A methionine flanked by two aspartates marked the binding site on the target, an IclR helix-turn-helix domain-containing protein from unclassified Candidatus Kentron.

The target sequence, possibly a single domain of that protein: MSERNMALEKALGILDLLMDHFTEGLTPMEIAKATGMSPPAVTRAIHTLRDTGHAEQMPENGRWRASHELARKATYILQSLDTARRRTEESLARITRT

The starting design, a 79-residue minibinder: MLSEKEKRFLRRILEYAESNDLKELYKEIKDLEREIEKVAKELKAAKSGEEAHKLFKEFILLAIILQIGADLYKSKVNS

Structure prediction before any mutation:
Amino acid sequence: MSERNMALEKALGILDLLMDHFTEGLTPMEIAKATGMSPPAVTRAIHTLRDTGHAEQMPENGRWRASHELARKATYILQSLDTARRRTEESLARITRT
Amino acid sequence: MLSEKEKRFLRRILEYAESNDLKELYKEIKDLEREIEKVAKELKAAKSGEEAHKLFKEFILLAIILQIGADLYKSKVNS
């Protein structure tokens, strides 16, 4: 597995951790301690999560948490799956271009 | 920590995309869609807050992995 692929897997592991601490968030040091990752690796991973819209830094204390957009994304996906049962595969084919 | 199921989907999607095995990438994406539907049904039927939270996290992580896979497939087809 390439270094980029390992980094992506670790970033999603951080997101899983952040979802358990949604209200209070975590500091990068707390994330490093919980994951066993180095502080520079944590910083790169949380910045990737931020840039993709999955994590956010709280402005009042600088702690990191899962983005509030995750609940909205979940709702949209559930609604799309219910609609797609009637429309079959077209919604997903648009994403995959087959 | 990601579950073994989540790791397996992610790793297979990334490997198939890297190797340009687009037929297998598409199949893996369709398998993931079915797994997401299964998890969504389980989430709707969850009987406790602890179960709902666990299923919600699984649903979100699988959905993100699907988005990664779909974006990679689209990129490979368009390149």

Every structure and every effect on binding described here was computed, not measured.

At the start, the binder's third helix crossed that methionine, M19, and its neighbours D16 and D20, while its first helix lay against target N5, L8 and E9. Each trial was compared with the best design so far, called the reference. Substituted residues always belong to the binder, and the partners they touch belong to the target.

Trial 1 made two substitutions, L14->V and L72->D. L14, on the first helix, had rested on target N5 and L8, while L72, on the third, had no lasting partner. With these changes, the binder was predicted to grip far better, and it became the reference. D72 formed a salt bridge with target R4, and V14 kept only N5. Binder K7 replaced R11 in pairing with E9, and binder E18 hydrogen-bonded to S2. The new charge pair plausibly helped, though neither substitution was tested alone.

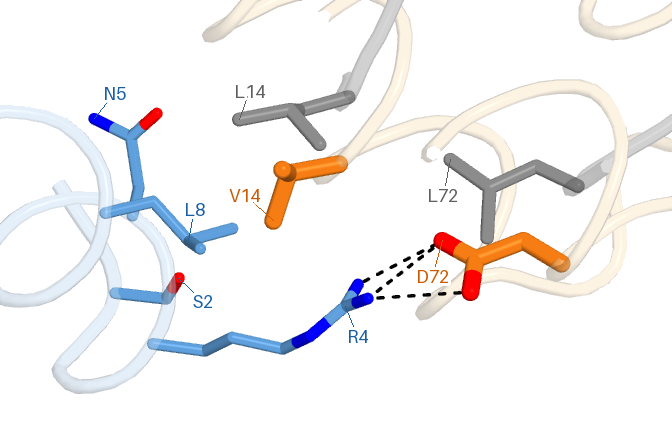
L14->V and L72->D near target S2, R4, N5 and L8, with old side chains gray, new ones orange and target residues blue. These views use one predicted model apiece and draw its polar contacts as dashes; the text follows the consensus of the predictions, so the two can differ.

Trial 2 combined L2->T, E18->S, A40->I and K44->R. L2 had touched target E9 and L12, E18 had bonded to S2, A40 had grazed L78 and L81, and K44 had paired with D82. The computed verdict: probably a much worse binder. The variant could not be placed reliably on the target, so there were no new contacts to explain the drop, and it was discarded.

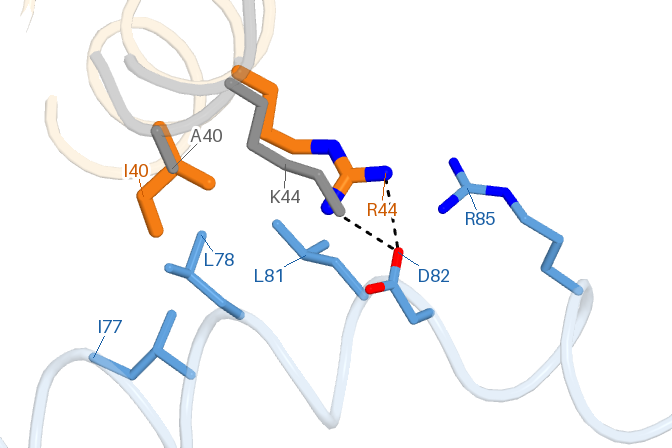
K44->R and A40->I near target L78, L81, D82 and R85.

Trial 3 tried R11->V, E18->N, K57->H and I68->F. R11 had brushed target N5, E18 had bonded to S2, K57 had bridged D16 and D20, and I68 had touched L8. The model said the set greatly weakened the interface, so the reference stood. No trustworthy arrangement emerged. Histidine is mostly uncharged and may have replaced lysine poorly between two acids, but any of the substitutions could have contributed.

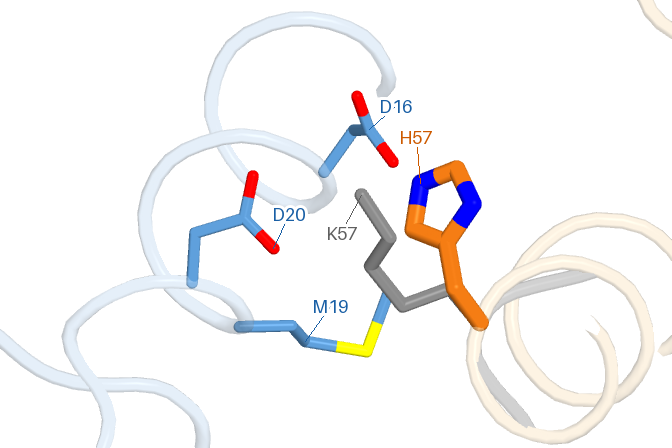
K57->H laid onto the earlier design's pose, beside target D16, M19 and D20.

Trial 4 paired L2->F with I64->A. L2, in the opening loop, had lain against target E9 and L12, and I64, on the third helix, against L12 and H54. With this pair, the predicted grip was far worse. F2 kept both partners, but A64 reached only H54. Binder L61 gained L15, while K7 lost its bridge to E9. Alanine may have left a hollow beside L12, although the phenylalanine could not be cleared of blame.

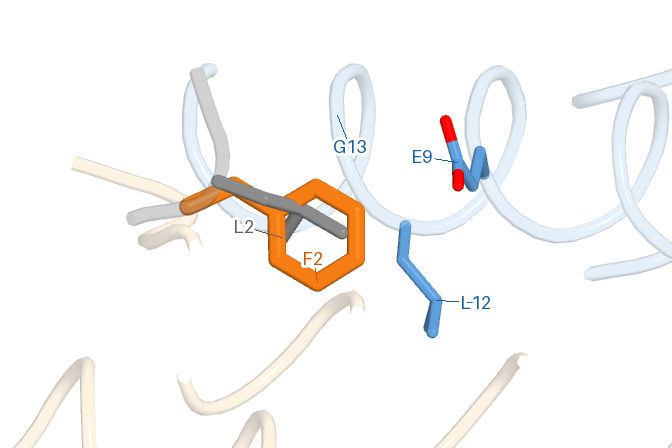
L2->F beside target E9, L12 and G13.

Trial 5 made only K30->M, at a second-helix position with no persistent target contact. The prediction read: probably a better binder, and the substitution was carried forward. M30 found no steady partner either, so the contacts did not explain the gain.

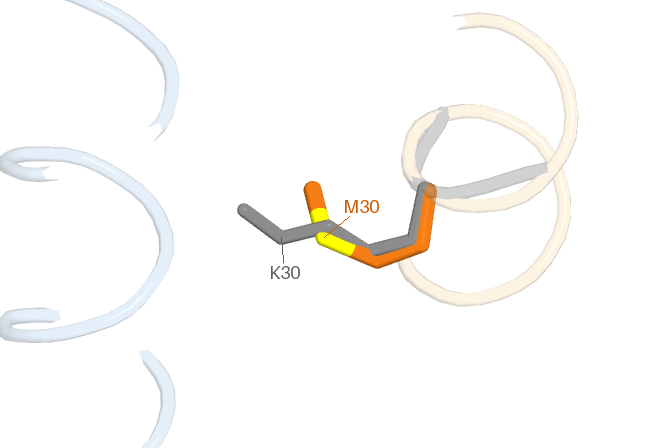
K30->M, with the old binder laid onto the new pose and no target residue near enough to draw.

Trial 6 introduced L66->G and A70->L on the third helix, where neither original residue had steadily engaged the target. The model said they strengthened the interface, making this the new reference. Binder L70 settled against target S80 and L81, and G66 skimmed L81. The binder also shifted, bringing its Y26 to T88 and its M30 to R85, while its I60 left A74. Trimming one side chain and enlarging another a turn away may have let the helices fit more closely.

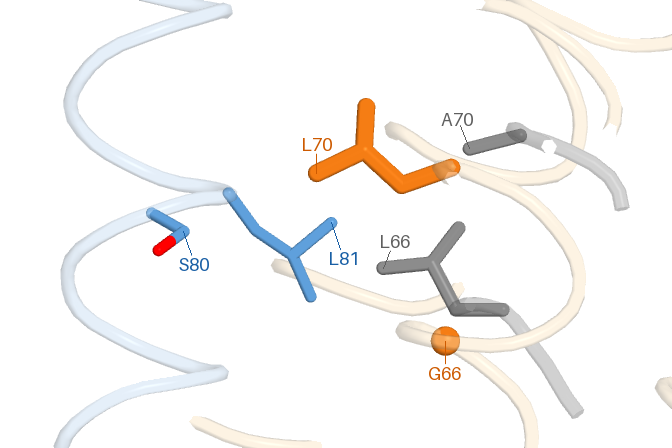
A70->L and L66->G beside target S80 and L81.

Trial 7 tested V14->I and I64->L. V14 had touched target N5, and I64 had touched L12 and H54. With both substitutions, the binder was expected to grip about the same, and the reference stayed. Each new residue kept the old partners, suggesting that these sites accepted similar aliphatic shapes.

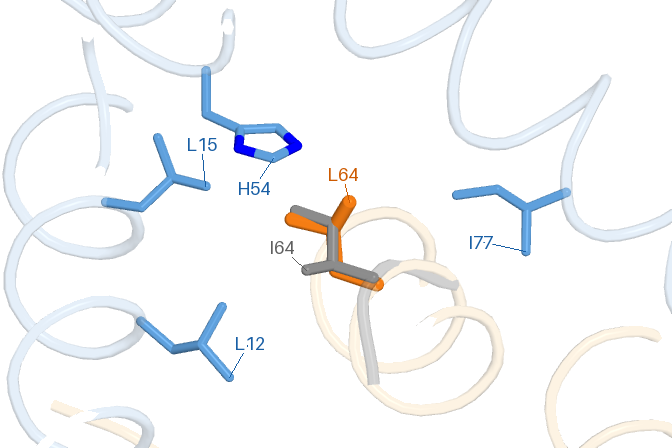
I64->L among target L12, L15, H54 and I77.

Trial 8 combined L10->I, E37->K, H53->N and Q67->K. L10 had contacted target L8 and E9, E37 had lain on L78 near D82, H53 had hydrogen-bonded to D20, and Q67 had touched I77. The modelled result: probably a far worse binder. N53 made hydrogen bonds along target D20 to E24, K37 paired with D82, and K67 stayed on I77. However, binder I10 and L2 both lost their hold. The new bonds at one end may have come at the expense of packing elsewhere, a reminder to look beyond the substituted residues.

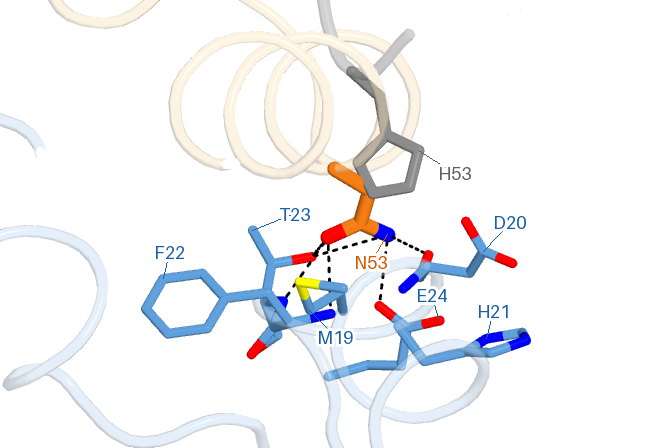
H53->N beside target residues M19 through E24.

Trial 9 altered the third helix with K57->R, I60->Q, L61->F and I65->V. K57 had paired with target D16 and D20, I60 had covered M19 and target L70, L61 had touched L12, D16 and M19, and I65 had met L12. According to the model, the interface weakened severely. No dependable placement was found. A polar glutamine and a bulky ring may have disrupted this largely hydrophobic patch, but their effects could not be separated from the rest.

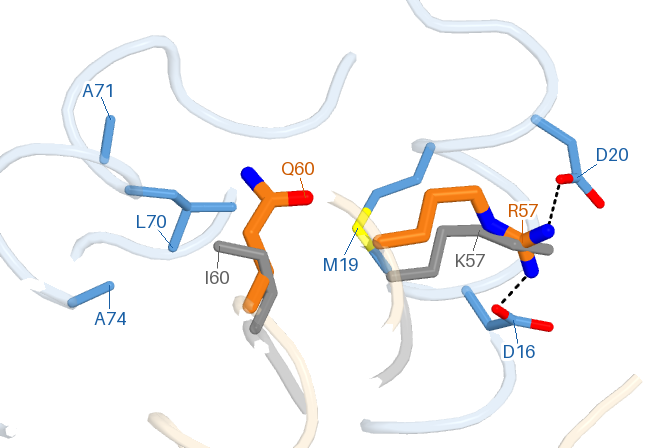
I60->Q and K57->R near target D16, M19, D20 and L70.

Trial 10 brought M1->G, R34->D, E37->K and I60->V. Binder M1 had made a backbone hydrogen bond to D16 and touched T35, and R34 had lacked a regular partner. E37 had sat on L78 near the like-charged D82, and I60 on target M19 and L70. With these substitutions, the predicted grip improved, and the variant became the reference. D34 formed a salt bridge with R85 and K37 with D82, although K37 also lay near R85. G1 kept the backbone bond, and V60 kept both partners. Matching the second helix's charges to the target's was a likely reason, though no substitution was isolated.

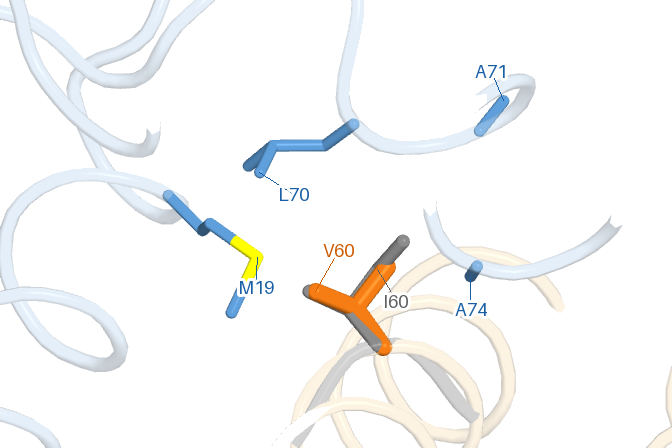
I60->V beside target M19, L70, A71 and A74.

Trial 11 made R11->K and L70->Y. R11 had touched target M1 and made a backbone hydrogen bond with N5, while binder L70 had rested on S80 and L81. The computed reading: probably a neutral change, and it was not kept. K11 only grazed N5, and Y70 lay on L81 and A84. The ring apparently traded one patch of surface for a comparable one.

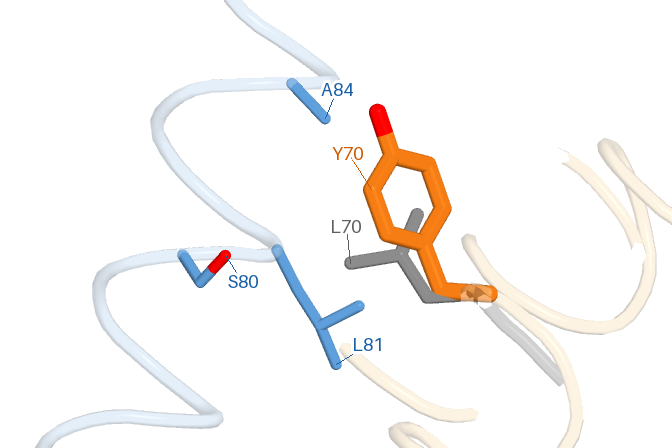
L70->Y beside target S80, L81 and A84.

Trial 12 tried F56->Y and I65->W on the third helix. F56 had nestled against target F22 and A71, and I65 against L12. The model said the pair weakened the interface sharply. Y56 lost F22, while W65 added L8. Binder K7 lost its salt bridge to E9, and R11 its bond to N5. The bulky tryptophan may have displaced the first helix, or the added hydroxyl may have suited the nonpolar site poorly.

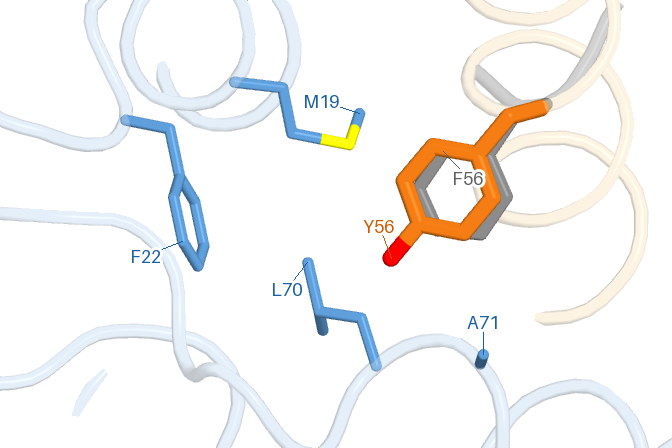
F56->Y among target M19, F22, L70 and A71.

Trial 13 paired Q67->K with S75->A, both on the third helix. Q67 had leaned on target I77, and S75 had no stable contact. With these two, the modelled grip was about the same, leaving the reference in place. K67 still met I77 and A75 remained free. Lysine's long hydrocarbon stem presumably packed much as glutamine had.

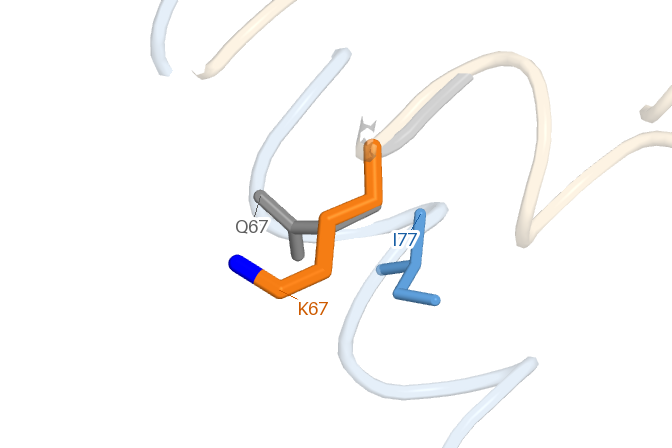
Q67->K beside target I77.

Trial 14 tested L10->I alone, where the leucine had touched target L8 and E9. The prediction: probably a neutral change, so it was not adopted. I10 retained both partners, although binder K7 lost its bridge to E9. This substitution by itself therefore seemed unlikely to explain the large drop in trial 8.

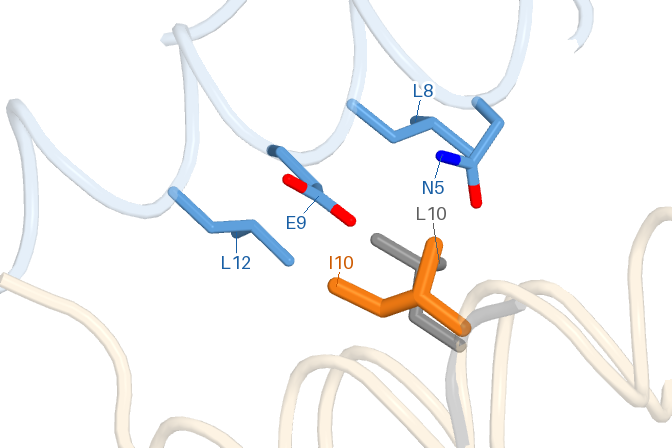
L10->I among target N5, L8, E9 and L12.

Trial 15 made G1->S and I64->V. G1 had bonded through its backbone to target D16, and I64 had contacted L12 and H54. The model said the interface was left about as strong, and the reference held. All those contacts survived. A backbone bond needs no particular side chain, and valine, unlike the alanine of trial 4, appeared large enough to reach L12.

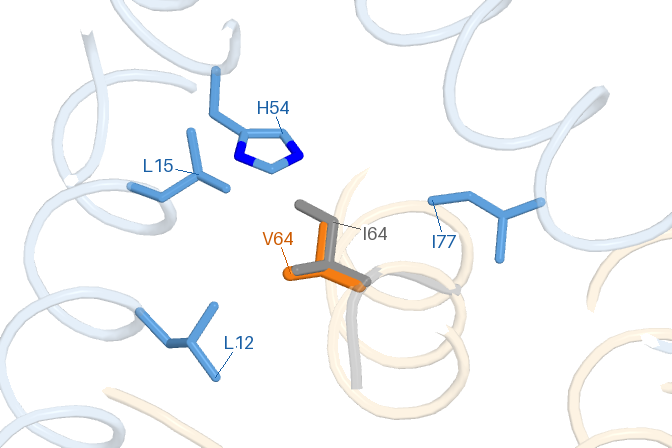
I64->V among target L12, L15, H54 and I77.

Trial 16 used Q67->N to shorten the side chain lying on target I77. With asparagine there, the binder was predicted to grip about equally well, and the reference was unchanged. N67 still touched I77, suggesting that this contact depended little on exact length.

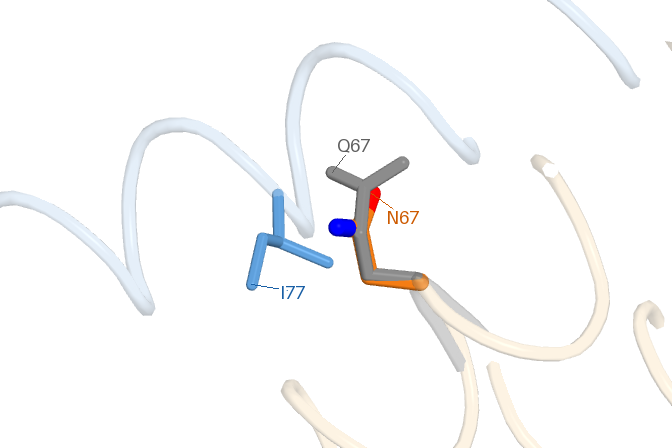
Q67->N beside target I77.

Trial 17 made F59->Y, on a third-helix ring that had rested against target A74. The computed assessment: probably neutral, and the substitution was set aside. Y59 kept A74 and added hydrogen bonds to the backbone and side chain of target T75. Such bonds replace ones that polar groups already make with water, which may be why they brought no clear benefit.

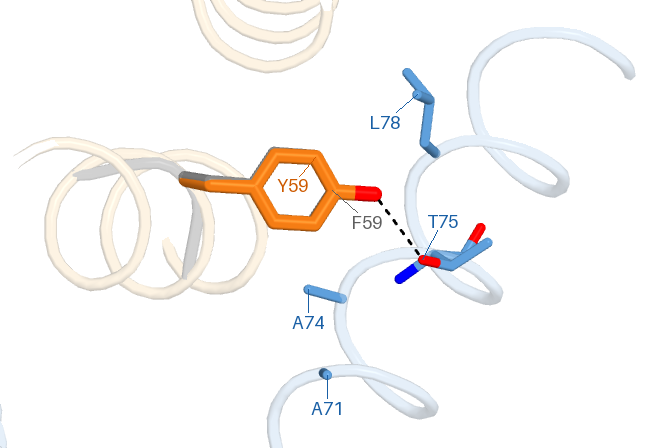
F59->Y near target A71, A74, T75 and L78.

Trial 18 combined G1->Y and K57->Y. G1 had held its backbone bond to target D16, while K57 had lain across M19 and formed salt bridges with D16 and D20. The model said the tyrosines weakened the interface. Y1 kept its bond, and Y57 touched M19 and D20 and hydrogen-bonded to the M19 backbone, but the salt bridges were gone. Binder R11 also took over from K7 at E9. Losing the positive charge between the aspartates was the likeliest cause, though Y1 may have contributed.

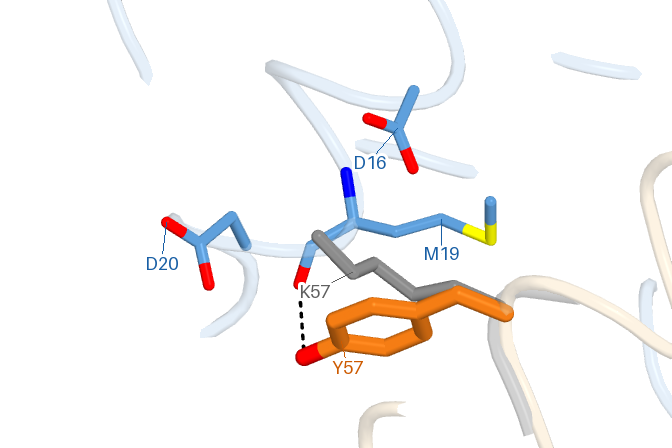
K57->Y beside target D16, M19 and D20.

Trial 19 tried I29->V and L70->I. I29, on the second helix, had just reached target L81, and binder L70 had covered S80 and L81. With this pair, the expected grip was about the same, so neither was retained. V29 still brushed L81, and I70 met L81 and A84. As with tyrosine earlier, this surface seemed to accept different large side chains.

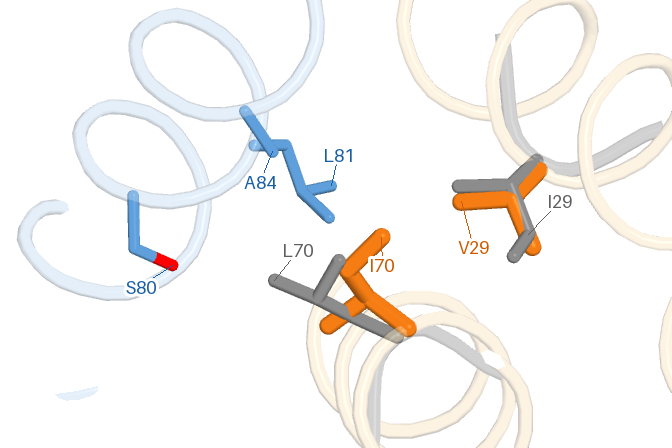
L70->I and I29->V near target S80, L81 and A84.

The best design overall came from trial 10 and was predicted to bind far better than the start. It carried M1->G, L14->V, K30->M, R34->D, E37->K, I60->V, L66->G, A70->L and L72->D.

Its sequence: GLSEKEKRFLRRIVEYAESNDLKELYKEIMDLEDEIKKVAKELKAAKSGEEAHKLFKEFVLLAIIGQIGLDDYKSKVNS

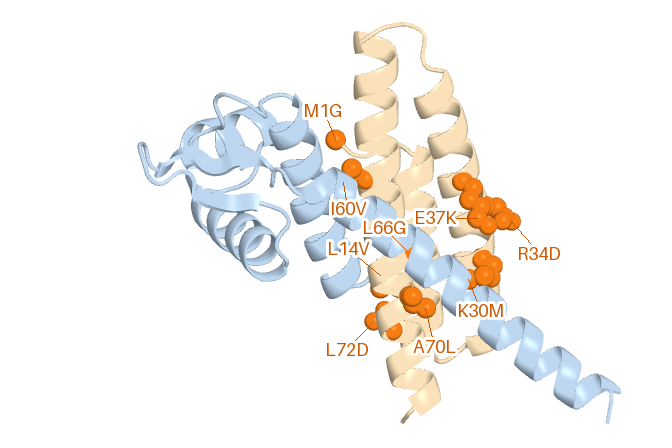
The whole final complex, with the target pale blue, the binder pale orange and side chains that differ from the start as orange spheres.

The predictions favored a hydrophobic face on the binder's third helix: F56 against target F22 and A71, valine or isoleucine at 60 with L61 over M19, and a medium aliphatic residue at 64 with I65 over L12. Binder L2 and L10 extended that face, and leucine, isoleucine or tyrosine at 70 covered target L81. Around it they favored complementary charges, with binder K57 between D16 and D20, D72 facing R4, D34 facing R85 and K37 facing D82. They also preferred methionine to lysine at 30, for no evident reason, while 67 accepted several polar residues and 59 either phenylalanine or tyrosine.

The changes to avoid, all inferred from combined substitutions, were removing the positive charge at 57, shrinking 64 to alanine, and adding bulk or polarity around 56, 60, 61 and 65. Extra hydrogen bonds alone did not improve predicted binding, and the favored designs gained their new contacts while keeping the central packing in place.